Designing a minibinder for the antitoxin GhoS

The target is GhoS, the endoribonuclease antitoxin of a type V toxin-antitoxin system from Stenotrophomonas.

Target sequence: MTKYVTRVVLKRADGDDYEQLHDLMDTQGFSRTVTSTDGKVRQLPDAEYYFSGNFTIDQLLDRAKVAAGGTGLEYAILVTQATALRWVNLKSA

Starting binder: MSEEEKRRRGKEIIFEAVVAVIREHRAFAESDDRPSKEEMEAKAEELQKELKESAKPLLNKDSPSSYITQEDYDFYVKNASDAFSAAIKERLAQ

A model of the two together, with the target as the first chain:
Amino acid sequence: MTKYVTRVVLKRADGDDYEQLHDLMDTQGFSRTVTSTDGKVRQLPDAEYYFSGNFTIDQLLDRAKVAAGGTGLEYAILVTQATALRWVNLKSA
Amino acid sequence: MSEEEKRRRGKEIIFEAVVAVIREHRAFAESDDRPSKEEMEAKAEELQKELKESAKPLLNKDSPSSYITQEDYDFYVKNASDAFSAAIKERLAQ
Repeated sequence: MTKYVTRVVLKRADGDDYEQLHDLMDTQGFSRTVTSTDGKVRQLPDAEYYFSGNFTIDQLLDRAKVAAGGTGLEYAILVTQATALRWVNLKSA
Repeated sequence: MSEEEKRRRGKEIIFEAVVAVIREHRAFAESDDRPSKEEMEAKAEELQKELKESAKPLLNKDSPSSYITQEDYDFYVKNASDAFSAAIKERLAQ
């Protein structure tokens, strides 16, 4: 199992565009939440997405491109393979 | 209802249909049955046909409640097609 965090930035986007991005990212297996070891579910910052699976970083980038492309907006994507995640003050999901 | 509002509603309707067919295709492609390339392509063709049939009424500009342009239709239909192709490509590389 490999862990990834993906950030997507949409150019000239409003909140409705980001809501559509969320739905499109969800179709590709991305989540807007992380779960701590004690089982608590937290929401990631806006436009950051979690993925865990037996996938390569290039496969994750391909999935994110399908989702972002569906918005019809110019976009940038950063995929990071994570050894560990740490957070503070994330909202409860 | 204004023409702008009718178009906004039409785009929402076809967008939700696109999300639904993408989800269904990916669930099929990732199923434990391990469908073949040909089976995944046939499923994509079936879902594309369903999407087009559900979306064609939206091209009627005289609709009282919802409308999309041909450009809108082409964009959303292409989105679904691209997602199907990507899912098949991914599965075949596994």

Every structure and binding outcome here is a computer prediction, with nothing measured in the lab.

1. Are Phe15 to Glu and Ile22 to Phe good or bad for predicted binding? The binder's Phe15 rests against target Gln20, Asp23 and Leu24, and its Ile22 against target Thr27. Result: Very bad. No reliable binding arrangement emerges. Glutamate would bring negative charge beside target Asp23, and phenylalanine may crowd Thr27, so either could be responsible.

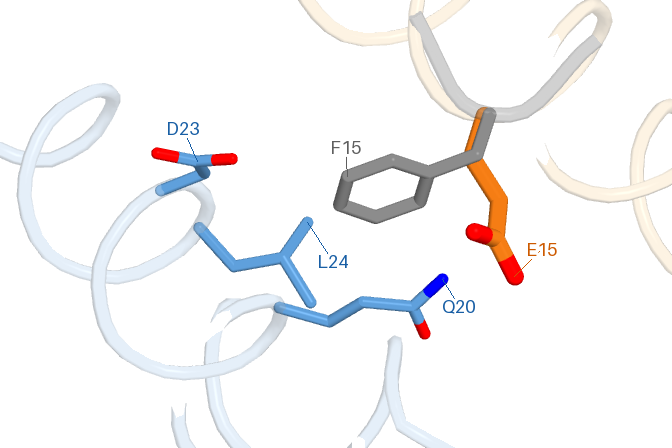
Phe15 to Glu overlaid on the earlier pose, with the old side chain gray, the new one orange, and target Gln20, Asp23 and Leu24 blue. Each close-up shows one of several predicted models, with close polar atoms joined by dashes; the description keeps to bonds found in a majority of the models.

2. Would dropping Arg8 to Lys with Phe15 to His mean missing a better binder? Arg8 has no lasting target contact, while Phe15 lies on target Gln20, Asp23 and Leu24. Result: Yes, predicted binding improves, and this becomes the working design. Lys8 forms a salt bridge with target Asp16. His15 keeps the packing on Gln20 and Leu24 and adds a hydrogen bond to Asp23. Both plausibly suit this acidic stretch of the target.

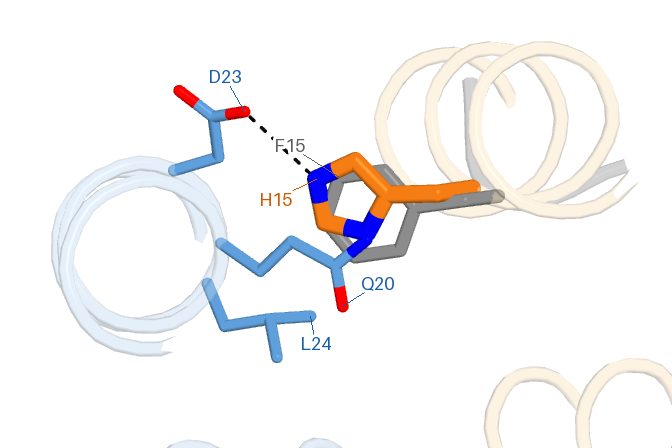
Phe15 to His beside target Gln20, Asp23 and Leu24.

3. What affinity change is expected from Glu12 to Phe and Asn79 to His? Glu12 has no steady partner, while Asn79 sits against target Gly70 and hydrogen bonds to its backbone. Result: A large predicted decrease. The variant has no dependable pose, so there are no contacts to show which substitution is responsible.

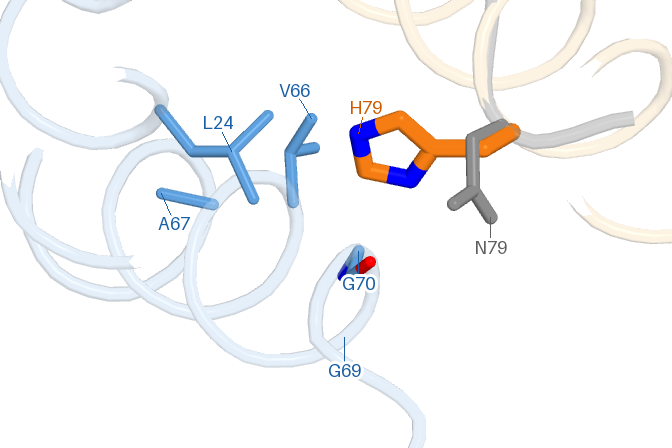
Asn79 to His overlaid on the earlier pose, near target Leu24, Val66 and Gly70.

4. Do Ala86 to Leu and Glu90 to Asp help or hurt? In the binder's third helix, Ala86 only grazes target Val66, while Glu90 leans on target Phe55 and forms a salt bridge with Arg63. Result: They help predicted binding, and both join the working design. Leu86 reaches target Asp62, Arg63 and Val66, and Asp90 keeps both of glutamate's partners. Leucine may fill space that alanine left empty, though neither change is tested alone. Binder Asn79 also shifts its hydrogen bond to the target's Val66 backbone.

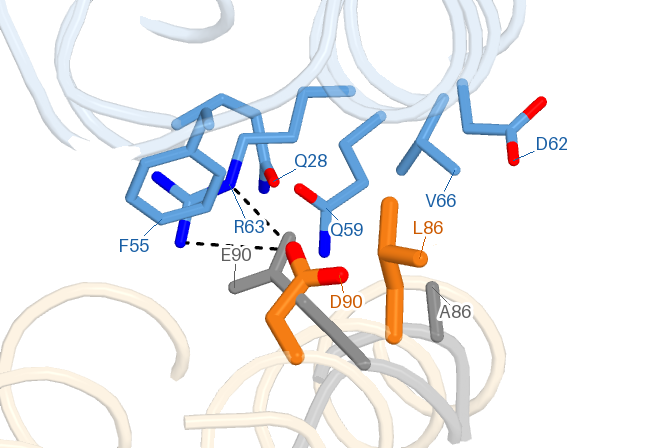
Ala86 to Leu and Glu90 to Asp beside target Phe55, Asp62, Arg63 and Val66.

5. Would skipping Arg23 to Gln with Asn79 to Phe cost us a better binder? Arg23 pairs with target Asp26 and touches Thr27, while Asn79 bonds to the target's Val66 backbone and touches Gly70. Result: No, predicted binding falls sharply, with no trustworthy pose. Glutamine cannot form the salt bridge, and phenylalanine's ring is bulky and cannot donate a hydrogen bond. Either might matter.

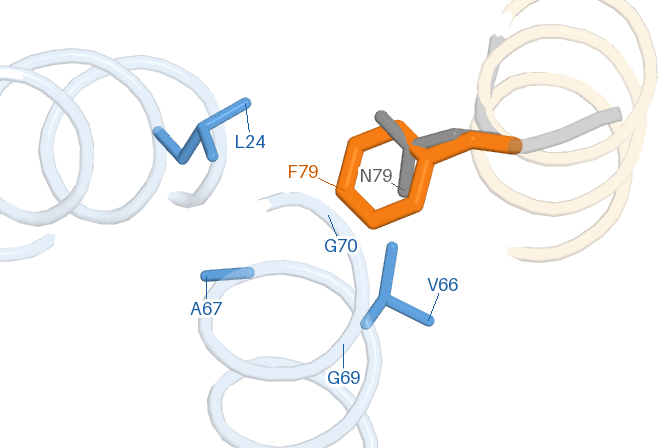
Asn79 to Phe overlaid on the earlier pose, near target Leu24, Val66 and Gly70.

6. How should affinity respond to Ala83 to Asn and Asp90 to Ser? Ala83 brushes target Gln28 and Val66, and Asp90 engages target Phe55 and Arg63. Result: A predicted decrease. Asn83 hydrogen bonds to Gln28 and packs against Val66, but Ser90 hardly reaches Arg63. The binder's Glu30 also loses its salt bridge to Arg63, and Asn79 loses its contacts. These losses probably outweigh the new bond.

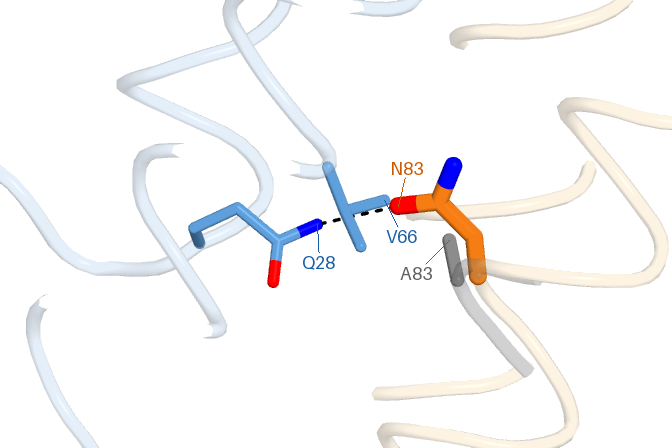
Ala83 to Asn beside target Gln28 and Val66.

7. Are Glu30 to Asp and Leu86 to Lys good or bad for binding? Glu30 pairs with target Arg63, and Leu86 covers target Asp62, Arg63 and Val66. Result: Very bad, by prediction. Lys86 keeps those neighbors and adds a salt bridge to Asp62, but Asp30 loses touch with the target, as does Asn79. Aspartate may be too short here, and lysine's charge may sit poorly near Arg63.

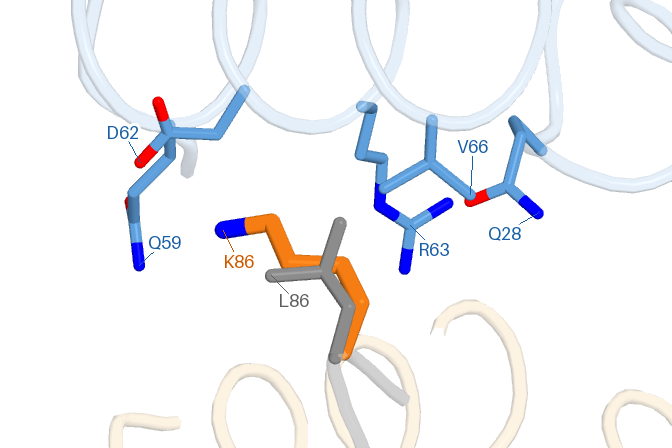
Leu86 to Lys beside target Asp62, Arg63 and Val66.

8. Would leaving out Phe75 to Glu with Tyr76 to Pro forfeit a better binder? Phe75 lies over target Gly70 and Gly72, and Tyr76 just skims Gly70. Result: No, predicted binding is about the same, so the working design stands. Glu75 only brushes target Gly69 and Gly72, and Pro76 has no steady contact. This edge of the interface seems to contribute little.

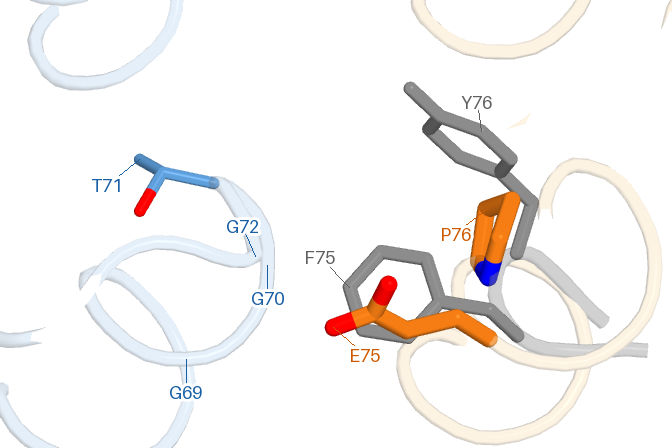
Phe75 to Glu and Tyr76 to Pro near target Gly69, Gly70 and Gly72.

9. What is the expected affinity change for Lys6 to Arg and His15 to Phe? Lys6 has no regular target contact, while His15 touches target Gln20 and Leu24 and hydrogen bonds to Asp23. Result: None to speak of in the prediction, and neither is kept. Arg6 finds no partner, and Phe15 packs against all three target residues. Either ring seems to serve, suggesting that histidine's hydrogen bond is dispensable.

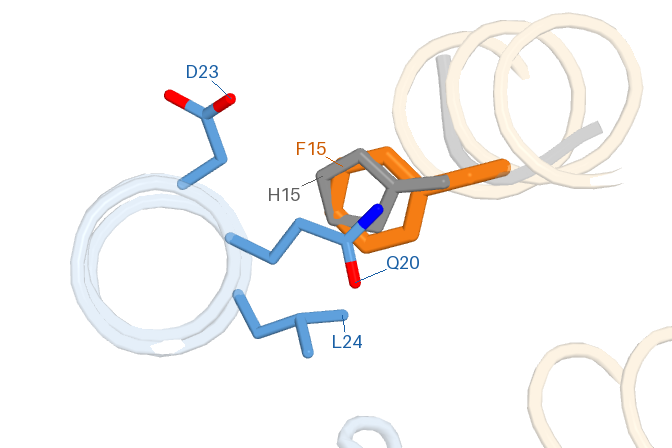
His15 to Phe beside target Gln20, Asp23 and Leu24.

10. Are Asn79 to His and Ala87 to Leu good or bad for binding? Asn79 bonds to the target's Val66 backbone and touches Gly70, while Ala87 has no steady contact. Result: Good. Predicted binding improves, and the working design takes both. His79 nestles against target Leu24, Val66 and Gly70, and Leu87 lightly touches Gln28 and Arg63. The broader packing may explain the gain. Histidine evidently can fit here, so trial 3 may reflect Phe12 or the different surrounding sequence.

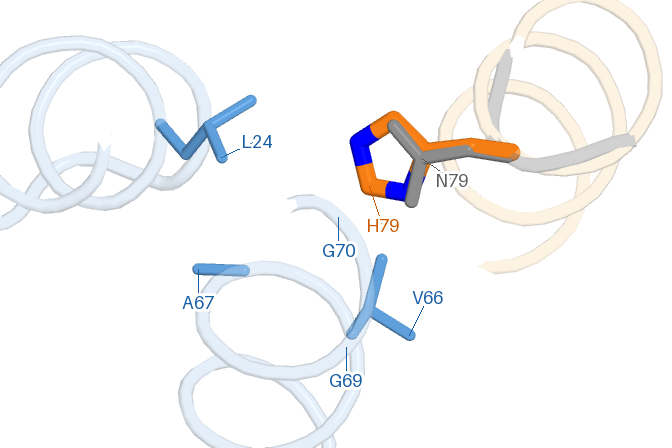
Asn79 to His beside target Leu24, Val66 and Gly70.

11. Would dropping Phe75 to Tyr with Gln94 to Glu mean missing a better binder? Phe75 covers target Gly70 and Gly72, and Gln94, at the binder's tail, rests on target Phe55. Result: No, predicted binding declines steeply. Tyr75 hydrogen bonds to the target's Gly69 backbone, but Glu94 leaves Phe55 and binder Glu30 loses its salt bridge to target Arg63. These losses may contribute, though the contacts do not fully explain so large a drop.

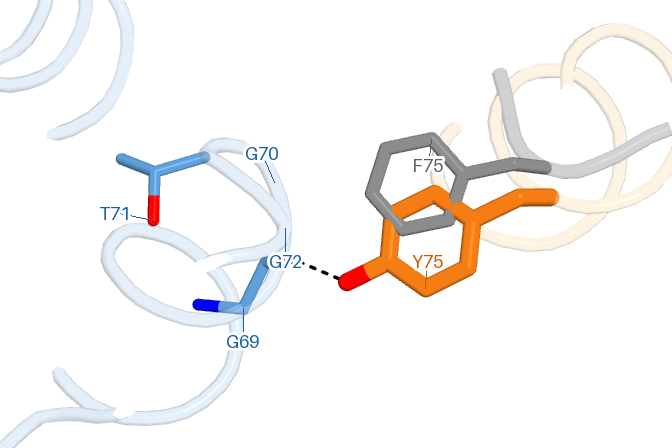
Phe75 to Tyr near target Gly69, Gly70 and Gly72.

12. What should Glu30 to Arg and Leu87 to Lys do to affinity? Glu30 pairs with target Arg63, and Leu87 grazes target Gln28 and Arg63. Result: A large predicted decrease. The binder docks differently, with Arg30 pairing with target Asp14 and Asp17, and Lys87 contacting Asp17, Gln20 and Thr71. Two new positive charges near Arg63 probably disfavor the original arrangement.

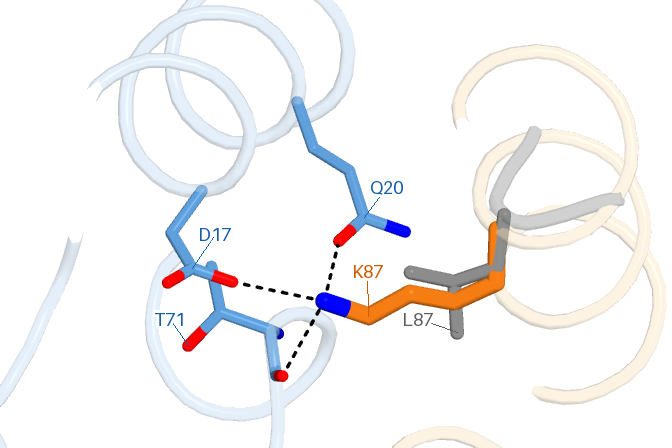
Leu87 to Lys with the two binders superimposed, near target Asp17, Gln20 and Thr71.

13. Are Lys8 to Arg and Leu86 to Val good or bad for binding? Lys8 pairs with target Asp16, and Leu86 spans target Asp62, Arg63 and Val66. Result: Neither, as predicted binding holds about level, and the working design stays. Arg8 loses the salt bridge, while Val86 keeps Arg63 and Val66. The bridge looks optional and a smaller hydrophobic side chain adequate, although new packing by binder Arg23 and Arg26 may compensate.

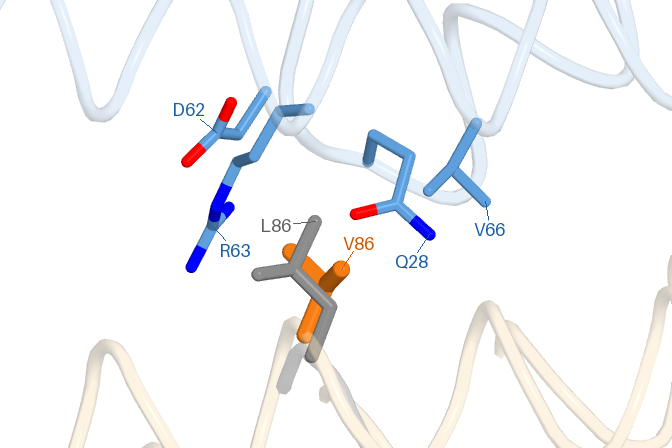
Leu86 to Val beside target Asp62, Arg63 and Val66.

14. Would passing over Arg26 to Gln with Asp90 to Asn lose a better binder? Binder Arg26 hydrogen bonds to the target's Asp26 backbone and lies near its like-charged Arg63. Asp90 touches target Phe55 and pairs with Arg63. Result: No, predicted binding weakens. Gln26 barely reaches target Thr27, and Asn90 keeps only Phe55. Binder Glu30 also releases Arg63, so any relief from repulsion seems outweighed by lost bonds.

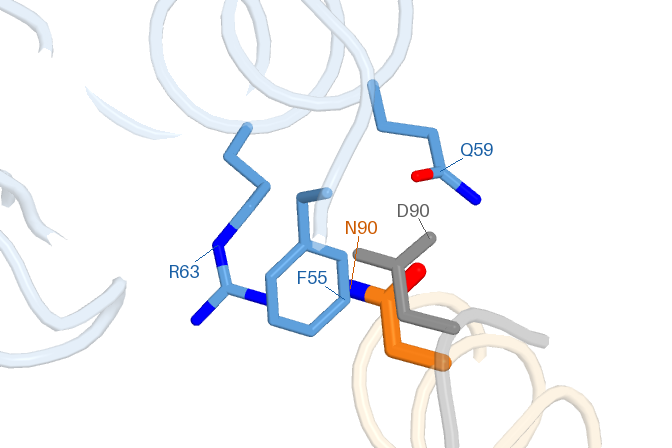
Asp90 to Asn beside target Phe55, Gln59 and Arg63.

15. What affinity change is expected from Asp90 to Ser and Gln94 to Gly? Both original residues touch target Phe55, and Asp90 also pairs with target Arg63. Result: A predicted decrease. Ser90 only skims those two, Gly94 has no steady contact, and binder Glu30 again loses its salt bridge. The smaller, neutral residues probably leave this patch poorly covered.

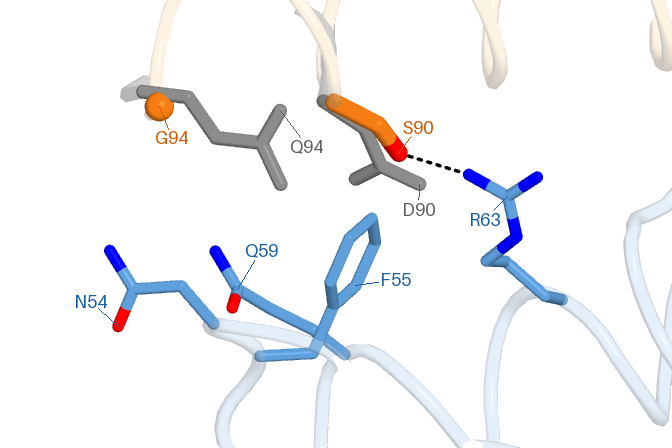
Asp90 to Ser and Gln94 to Gly near target Phe55 and Arg63.

16. Are His79 to Asn and Asp90 to Met good or bad for binding? His79 packs against target Leu24, Val66 and Gly70, and Asp90 against target Phe55 and Arg63. Result: Bad, by prediction. Asn79 only brushes its three neighbors. Met90 rests on target Phe55 and Gln59, but both salt bridges to Arg63 vanish. Looser packing and lost charge pairing could each contribute.

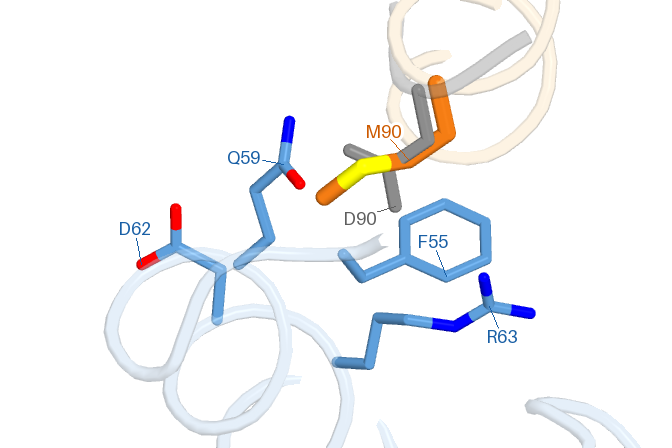
Asp90 to Met beside target Phe55, Gln59 and Arg63.

The best design overall comes from trial 10 and is predicted to bind far better than the start, with a confidently modelled interface. It carries Arg8 to Lys, Phe15 to His, Asn79 to His, Ala86 to Leu, Ala87 to Leu and Glu90 to Asp.

Final binder: MSEEEKRKRGKEIIHEAVVAVIREHRAFAESDDRPSKEEMEAKAEELQKELKESAKPLLNKDSPSSYITQEDYDFYVKHASDAFSLLIKDRLAQ

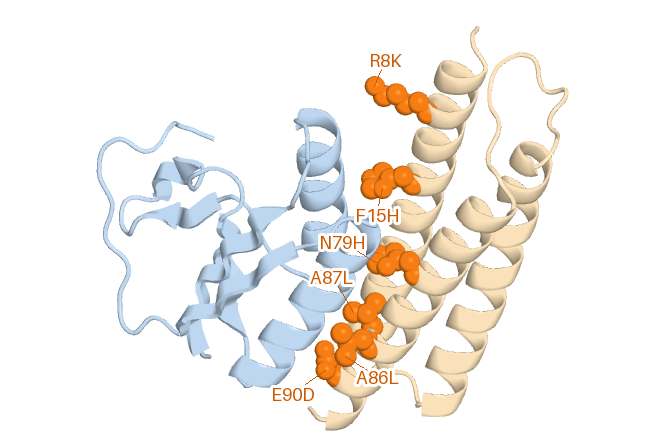
The final complex, with the target pale blue, the binder pale orange and the substituted side chains as orange spheres.

What does GhoS want from a binder? Since substitutions came in pairs, single-position lessons are inferences, but the predictions most consistently favor two acidic partners for target Arg63: glutamate at binder position 30 and aspartate or glutamate at 90. Every variant that neutralizes position 90 also loses the Glu30 salt bridge and fares worse.

On the binder's first helix, the predictions favor a histidine or phenylalanine ring at 15 over target Gln20, Asp23 and Leu24. They also favor keeping Val19 and Ile22 against target Thr27, and Arg23 and Arg26 beside target Asp26. On the third helix, they favor histidine at 79 and leucine or valine at 86, both against target Val66, with Gln94 beyond the helix resting on target Phe55. The salt bridge from binder Lys8 and the packing of Phe75 appear less important.

The predictions argue against negative charge at binder position 15, a shorter or positive side chain at 30, and lysine at 86 or 87. A new hydrogen bond or salt bridge elsewhere never makes up for losing the pairing with target Arg63 in these trials.